Side-chain changes in an antibody Fv modelled against a RovC-like domain protein

Target, a T6SS transcription factor RovC-like DNA binding domain-containing protein from Alphaproteobacteria: MDSKIADAAPNATHVTDYDRSHAAIYLRLLDAAEEGAPWEEAAHIVLGIDPGHEPARARSAYESHLARARWLTAQGYRDLLSTPS

Starting Fv: VH: QVQLVESGGGVVRPGRSLRLSCAASGFTFSKYEMNWVRQAPGKGLEWVAYISKDGRFKYYRDSVKGRFTISRDDSKNTLYLQMNSLRTEDTAVYYCARTLDEPLPPLQTSLAFDVWGLGTTVTVSS VL: DIVMTQSPLSLSVTPGEPASISCRSSQSVQSSNGQNMLDWYLQKPGHSPQLLIYLGSNRFSGVPDRFSGSGSGTEYTLKISRVEAEDVGVYYCMQSAYYPFTFGQGTKLEIK

In silico complex, binder last:
């Protein structure tokens, strides 16, 4: 499966195919945030975007994916559990 | 009240060094990314350097790479710019600037400078 | 480095009249998710710069609503609907899409 990381995570009210294929990325971002890692490190290491070259792209991707990951743990997990993918 | 105050400017000959300080007050300094921006006499603004919240990531404009070092001491709420091997073209007013940290709705982040210091003047002349 | 070109470089306005300042970038400063990484600052005479507009069109806290920003990609505009005496100074656009961050050369606004 070609699971390229998008520059923006989905903004849907339901769990998407992108979300299902990128669950590991979301978990890594949540772990990094809990451990206090700076967004620069998370964007570079987890999302593969160099903040030293493209800070706007890196930050936007980080913020959208972290927000999506948090949504998935708070509200979206029921869709994952009840909707086979 | 949120405030940034620079110090350490002066008149020096080319090749010498200066260390600028920027004292922060009125906000939690460790939560913010910080920058230096300079303005040559009668000229426009020029971004110089960036430092991340934890001090681990530093970026510089090419003309100062290897000569200038940005650093921070969060226990003193102070940002620094160590300027070595100064050149006449480094003559400017130096401002410290705070990166905006007001999150917008999802998918929106800003790298704008919402708080600026008063400036400190560096003159490099032979 | 992305070159930011402002026009006009100087503007003389009668109080109460509108003013418009444009900023053009040598390549797109719109991030891939559509965010316009373009900010506007005002430097009043003898003062430090102050933020007016961020992300192309968002007014910073405390900025009067006569200021508005628009544009996308490589073309951005700051508009002042009715110029007042306290609006005098030099206006700068800045791109924050790529390091190094770069400013336009400035537009000096004066009162006629």

The site includes a helical patch at target Glu40 and Glu41, next to Pro38, and a loop from Pro51 to Glu54 that leads into a helix bearing Pro55, Ala56, Arg57, Arg59 and Ser60. Binder residues carry the prefix H: (heavy chain) or L: (light chain), and target residues have none. Numbering is sequential along each chain. All structures and outcomes are computational predictions, untested by experiment.

(1) H:L111N replaces a CDR-H3 leucine that rests against Pro55. The design is expected to be a weaker binder than the start. It has no reliable pose, but a plausible reason is that a polar amide suits the nonpolar proline ring less well than leucine.

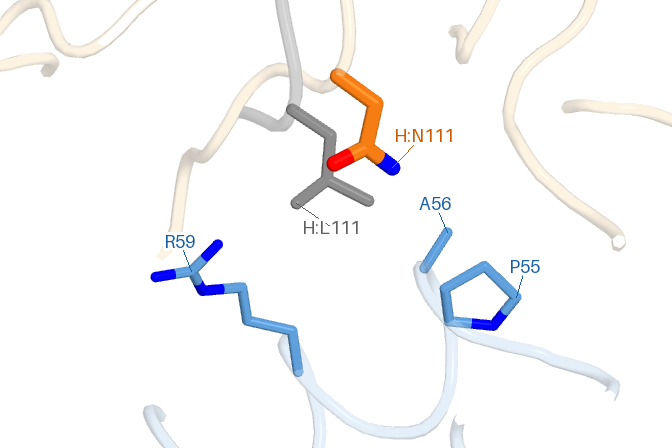
H:L111N beside target Pro55, Ala56 and Arg59, with the old side chain gray, the new one orange and target residues blue. Throughout, dashed lines are the polar contacts of just the one model drawn; some don't hold up in repeat predictions, and the text doesn't count them.

(2) H:Y50F removes the hydroxyl of a CDR-H2 tyrosine that hydrogen-bonds to Glu40. The result is inferior to the start by the score. The Fv cannot be placed with confidence, although phenylalanine's inability to donate that bond may account for the loss.

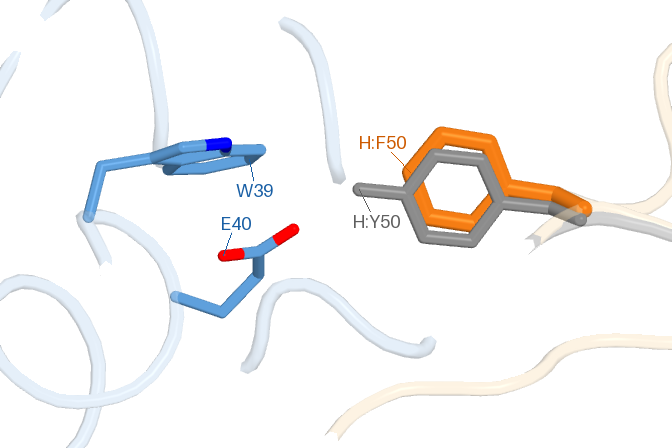
H:Y50F laid onto the earlier pose, with target Trp39 and Glu40.

(3) H:R56S replaces a CDR-H2 arginine that forms a salt bridge with Glu41, and H:T99I alters a CDR-H3 residue with no persistent target contact. Predicted binding is much weaker than at the start, and the pose is uncertain. Serine lacks arginine's reach and charge, which may matter beside this acidic patch, but either change could be responsible.

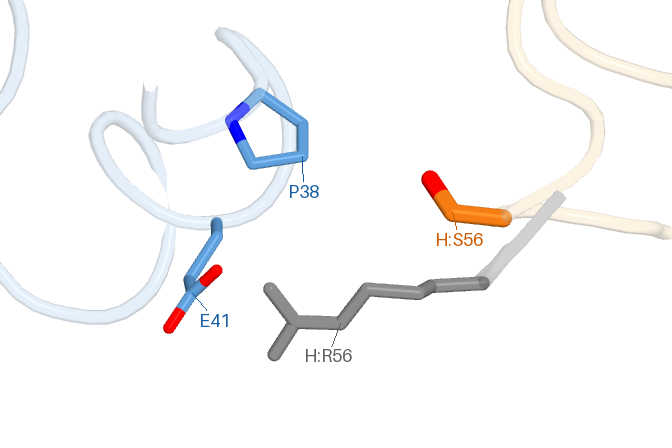
H:R56S with target Pro38 and Glu41.

(4) H:R56N exchanges the same partner of Glu41 for an amide, while H:S110L enlarges a CDR-H3 residue that has no steady hold on the target. This design is far inferior to the start by the score. No dependable pose emerges. The two results suggest a preference for arginine, though neither isolates that position.

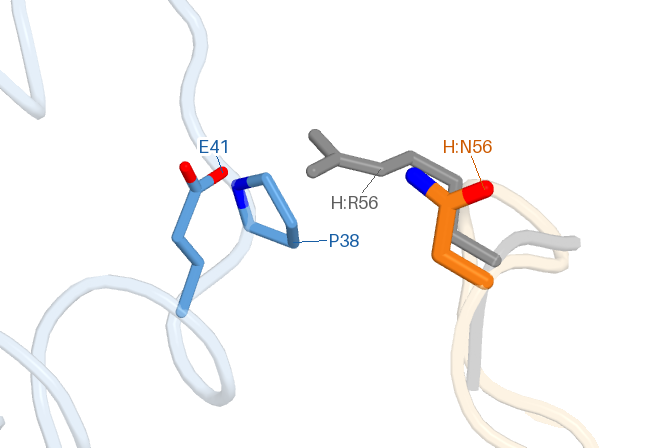
H:R56N laid onto the earlier pose, with target Pro38 and Glu41.

(5) H:T109Y puts an aromatic ring where a CDR-H3 threonine lies against Arg59 and Glu63. The modelled interface improves, making this the best design so far. H:Tyr109 keeps both partners, and H:Leu107 now also reaches Glu63. The broad ring probably covers these long target side chains better than threonine can. The change is carried forward.

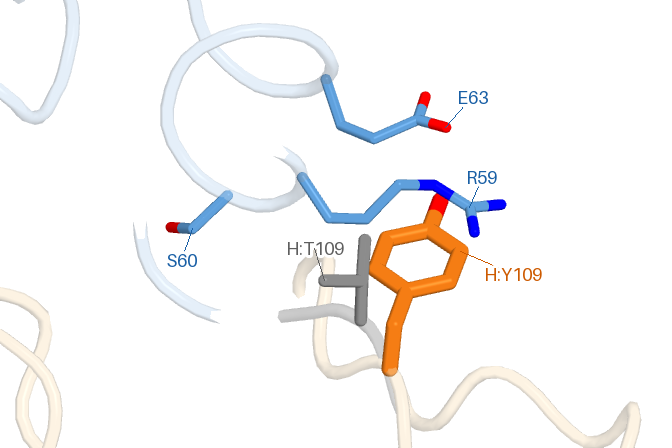
H:T109Y with target Arg59, Ser60 and Glu63.

(6) H:L111D and L:F101R introduce charges at two hydrophobic residues, in CDR-H3 and CDR-L3, that both contact Pro55. The design is expected to be a much weaker binder than design 5. H:Asp111 makes no lasting contact and L:Arg101 only grazes Pro55. H:Tyr109 also loses Glu63, and L:Ser32 its hydrogen bond to Asp7. Proline offers nothing to compensate a buried charge, which likely explains the combined effect.

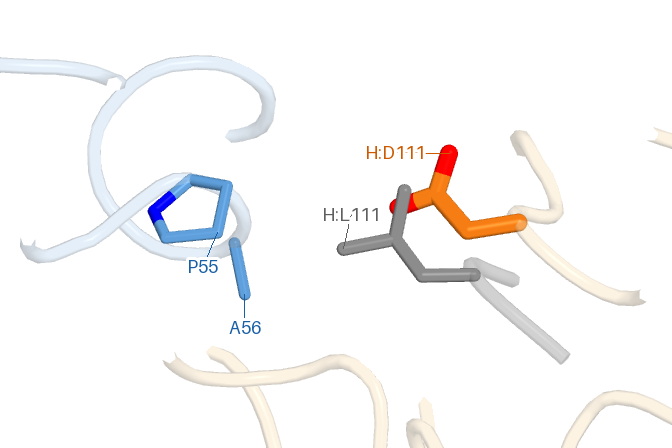
H:L111D with target Pro55 and Ala56.

(7) H:Y109R replaces the ring lying on Arg59 and Glu63, and L:S96G trims a CDR-L3 serine at the fringe of Pro55 and Ala56. Relative to design 5, the modelled interface deteriorates sharply. The Fv adopts another pose, in which H:Arg109 brushes Thr13, Trp71 and Gln75 and the L:Gly96 backbone hydrogen-bonds to Thr13. Lost ring packing and repulsion from Arg59 may disfavor the original arrangement.

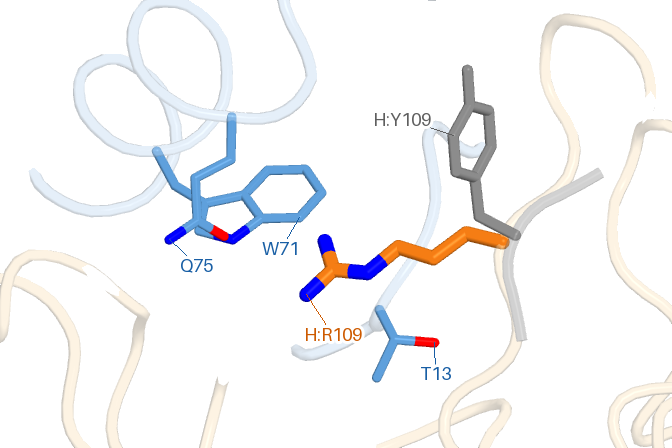
H:Y109R with target Thr13, Trp71 and Gln75, the old binder laid onto the new pose.

(8) H:Y50R and H:Y109K make two tyrosines basic. In design 5, the first only skims Glu40, while the second covers Arg59 and Glu63. By the score, the variant is far inferior. The pose shifts, and neither new residue engages the target consistently. Nearby glutamates apparently do not suffice to make flexible cations good substitutes for this pair of rings.

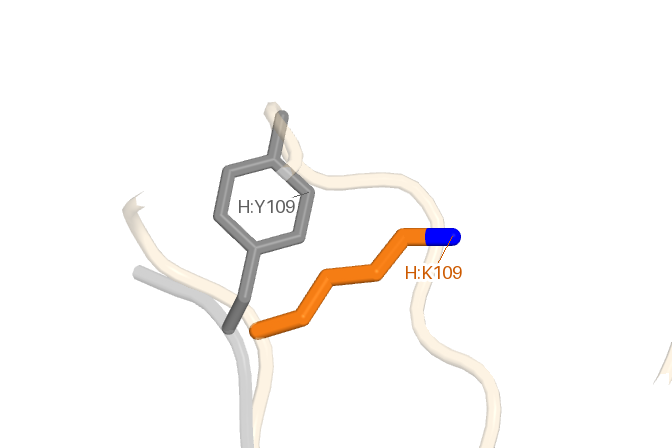
H:Y109K, the old binder laid onto the new pose, with no target residue near enough to draw.

(9) H:L107I alters a CDR-H3 leucine touching Glu63 and Ser64, and L:S32N alters a CDR-L1 serine that abuts and hydrogen-bonds to Asp7. The expected result is a weaker binder than design 5. Both new residues keep the same interactions, so the contacts do not explain the decline.

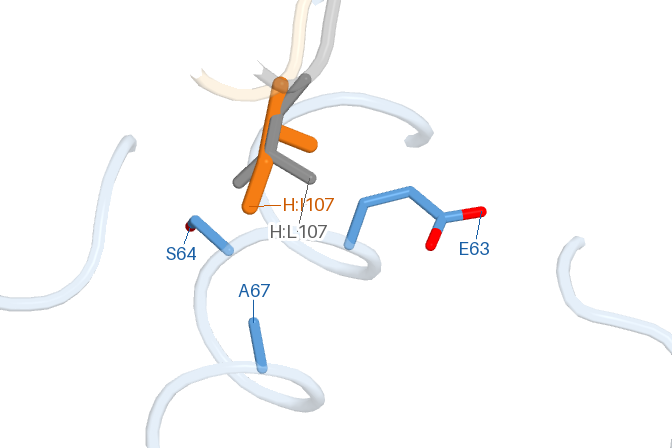
H:L107I with target Glu63, Ser64 and Ala67.

(10) H:F57K replaces a CDR-H2 ring spanning Pro38, Glu40 and Glu41, while L:Y98W enlarges a CDR-L3 ring set against His53 and Glu54. The design is markedly inferior to design 5 by the score, and its placement is unresolved. Lysine may lose more in flat packing surface than it gains in charge attraction, or tryptophan may crowd the target loop.

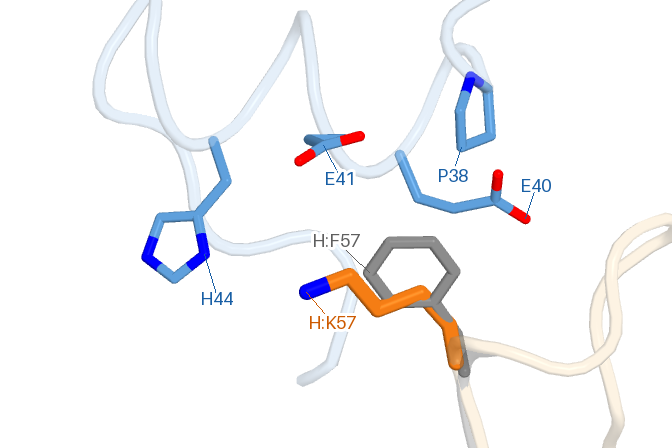
H:F57K with target Pro38, Glu40, Glu41 and His44.

(11) H:K58Q alters a CDR-H2 lysine without stable target contact, and H:Y109T returns the tyrosine on Arg59 and Glu63 to threonine. The modelled interface deteriorates greatly from design 5. H:Thr109 retains only Arg59 and H:Leu107 loses Glu63, although H:Leu111 gains Ala56. This fits the earlier preference for tyrosine, but H:K58Q may add to the loss.

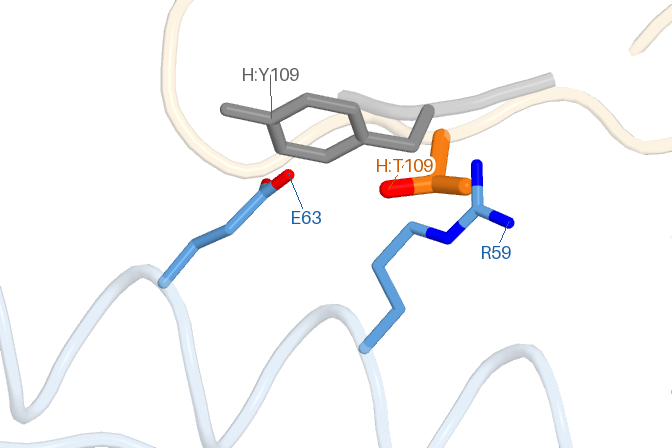
H:Y109T with target Arg59 and Glu63.

(12) H:S52Y in CDR-H2 and L:Q35M in CDR-L1 replace residues in marginal contact with Glu40 and Ser60, respectively. A much weaker binder than design 5 is predicted. Without a trustworthy pose the cause is unclear, though tyrosine may be too bulky for the space that serine occupies.

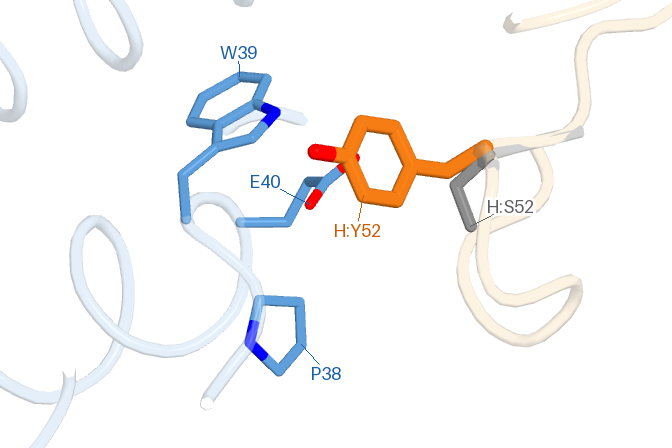
H:S52Y laid onto the earlier pose, with target Pro38, Trp39 and Glu40.

(13) H:D54W enlarges a CDR-H2 residue that lightly touches Pro38. It comes with L:Y99L, at a CDR-L3 tyrosine that lies over Gly52 and Pro55 and shares a backbone hydrogen bond with His53. The pair is far inferior to design 5 by the score. H:Trp54 meets Gly36, Ala37 and Pro38, L:Leu99 keeps the tyrosine's partners, and H:Glu33 gains a hydrogen bond to Trp39, while H:Leu107 loses Glu63. These contacts do not readily account for so large a drop.

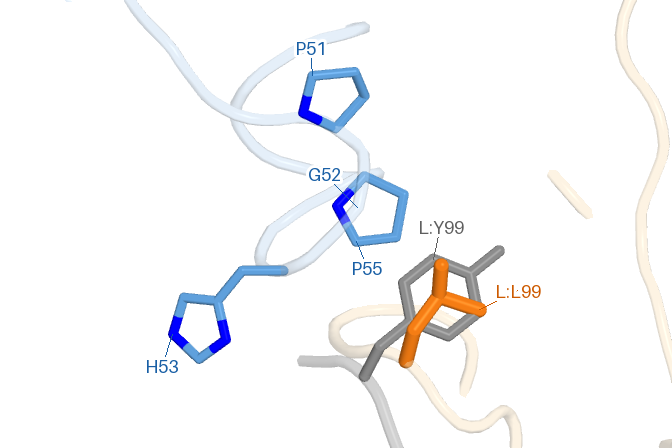
L:Y99L with target Pro51, Gly52, His53 and Pro55.

(14) H:L107G removes the side chain that rests on Glu63 and Ser64. Compared with design 5, the modelled interface deteriorates. H:Gly107 scarcely reaches Glu63, Ser64 and Ala67. H:Leu111 loses Pro55, L:Met37 loses Ala56, and the hydrogen bond from L:Ser32 moves from Asp7 to Ser60. Reduced packing along the helix seems to outweigh the contacts gained by H:Glu33 with Trp39 and H:Asp54 with Pro38.

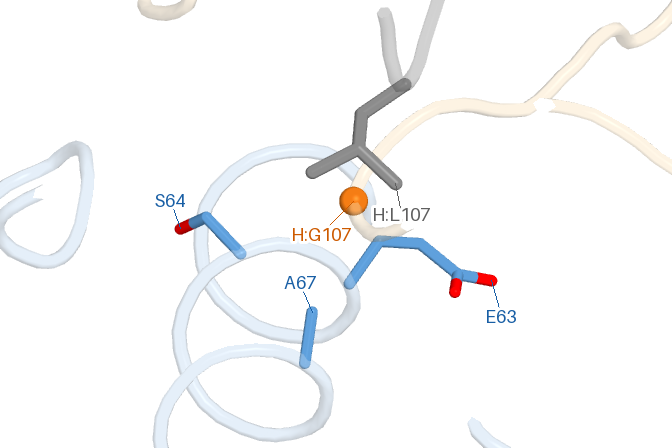
H:L107G with target Glu63, Ser64 and Ala67.

(15) H:L107G, removing the same contacts with Glu63 and Ser64, is paired with L:S31L, at a CDR-L1 serine with no regular target partner. This is expected to be a stronger binder than design 5 and becomes the best design so far, with both changes carried forward. L:Leu31 settles against Ala56 and Arg57, and the H:Gly107 backbone hydrogen-bonds to Ser60. H:Glu33 no longer sits near the like-charged Glu40, and H:Arg56 gives up its salt bridge to Glu41. Comparison with design 14 credits L:S31L in this background, probably because it adds nonpolar packing on the helix.

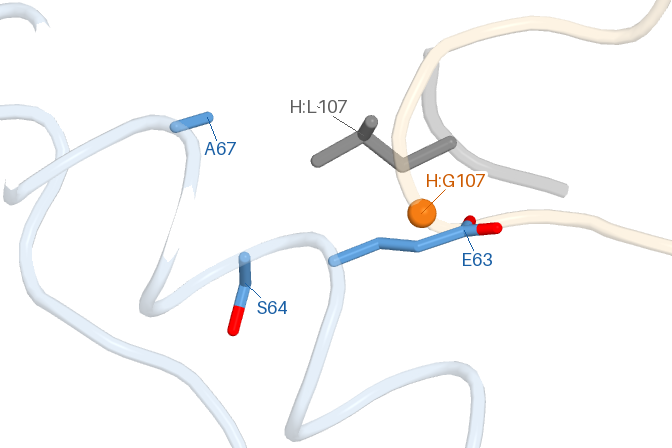
H:L107G in design 15, with target Glu63, Ser64 and Ala67.

(16) L:Y99N replaces the tyrosine that covers Gly52 and Pro55 and pairs with the His53 backbone. The design is inferior to design 15 by the score. L:Asn99 preserves these interactions, adds packing against His53 and hydrogen-bonds to the Gly52 backbone. The aromatic surface may be worth more than an extra polar bond, a reading also compatible with leucine in design 13.

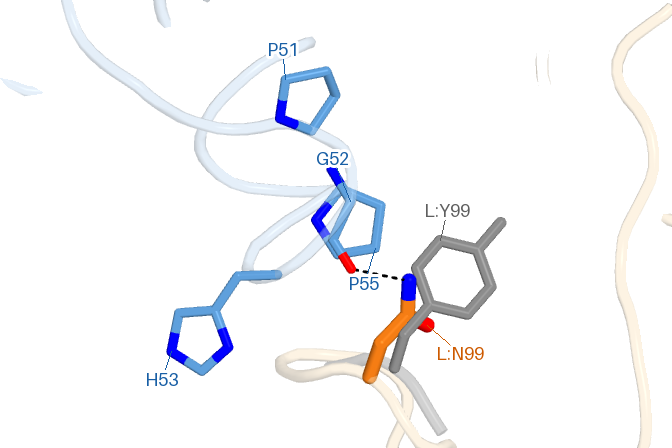
L:Y99N with target Pro51, Gly52, His53 and Pro55.

The best design overall is design 15, carrying H:L107G, H:T109Y and L:S31L. It is far superior to the start by the score, and its interface is predicted with moderate confidence.

Final Fv: VH: QVQLVESGGGVVRPGRSLRLSCAASGFTFSKYEMNWVRQAPGKGLEWVAYISKDGRFKYYRDSVKGRFTISRDDSKNTLYLQMNSLRTEDTAVYYCARTLDEPLPPGQYSLAFDVWGLGTTVTVSS VL: DIVMTQSPLSLSVTPGEPASISCRSSQSVQLSNGQNMLDWYLQKPGHSPQLLIYLGSNRFSGVPDRFSGSGSGTEYTLKISRVEAEDVGVYYCMQSAYYPFTFGQGTKLEIK

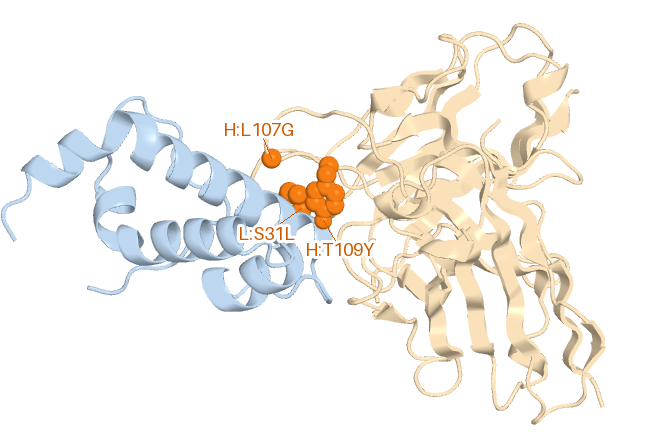
The whole final complex, with the target pale blue, the binder pale orange and side chains that differ from the start as orange spheres.

The predictions favor nonpolar and aromatic cover for the target helix from Pro55 to Arg59: H:Leu111 and L:Phe101 on Pro55, L:Met37 on Ala56, and L:Leu31 on Ala56 and Arg57. H:Tyr109 lies against Ala56 and Arg59 in the final model and hydrogen-bonds to the backbone of Pro55 and Ala56. The adjoining loop is met by H:Tyr59, L:Tyr98 and L:Tyr99, while the small polar L:Ser32 and L:Asn33 hydrogen-bond to Asp7 and Ser60, respectively. H:Gly107 is favored together with L:Leu31, but not alone.

Around Pro38 and Glu40, the models favor keeping H:Tyr50, H:Phe57 and H:Arg56, although the last two are varied only alongside other changes, and the arginine ends up against Pro38 without its salt bridge. They disfavor polar or charged replacements for the residues covering Pro55 and, on the evidence of paired changes, basic residues in place of interface rings or added bulk at H:Ser52 and H:Asp54.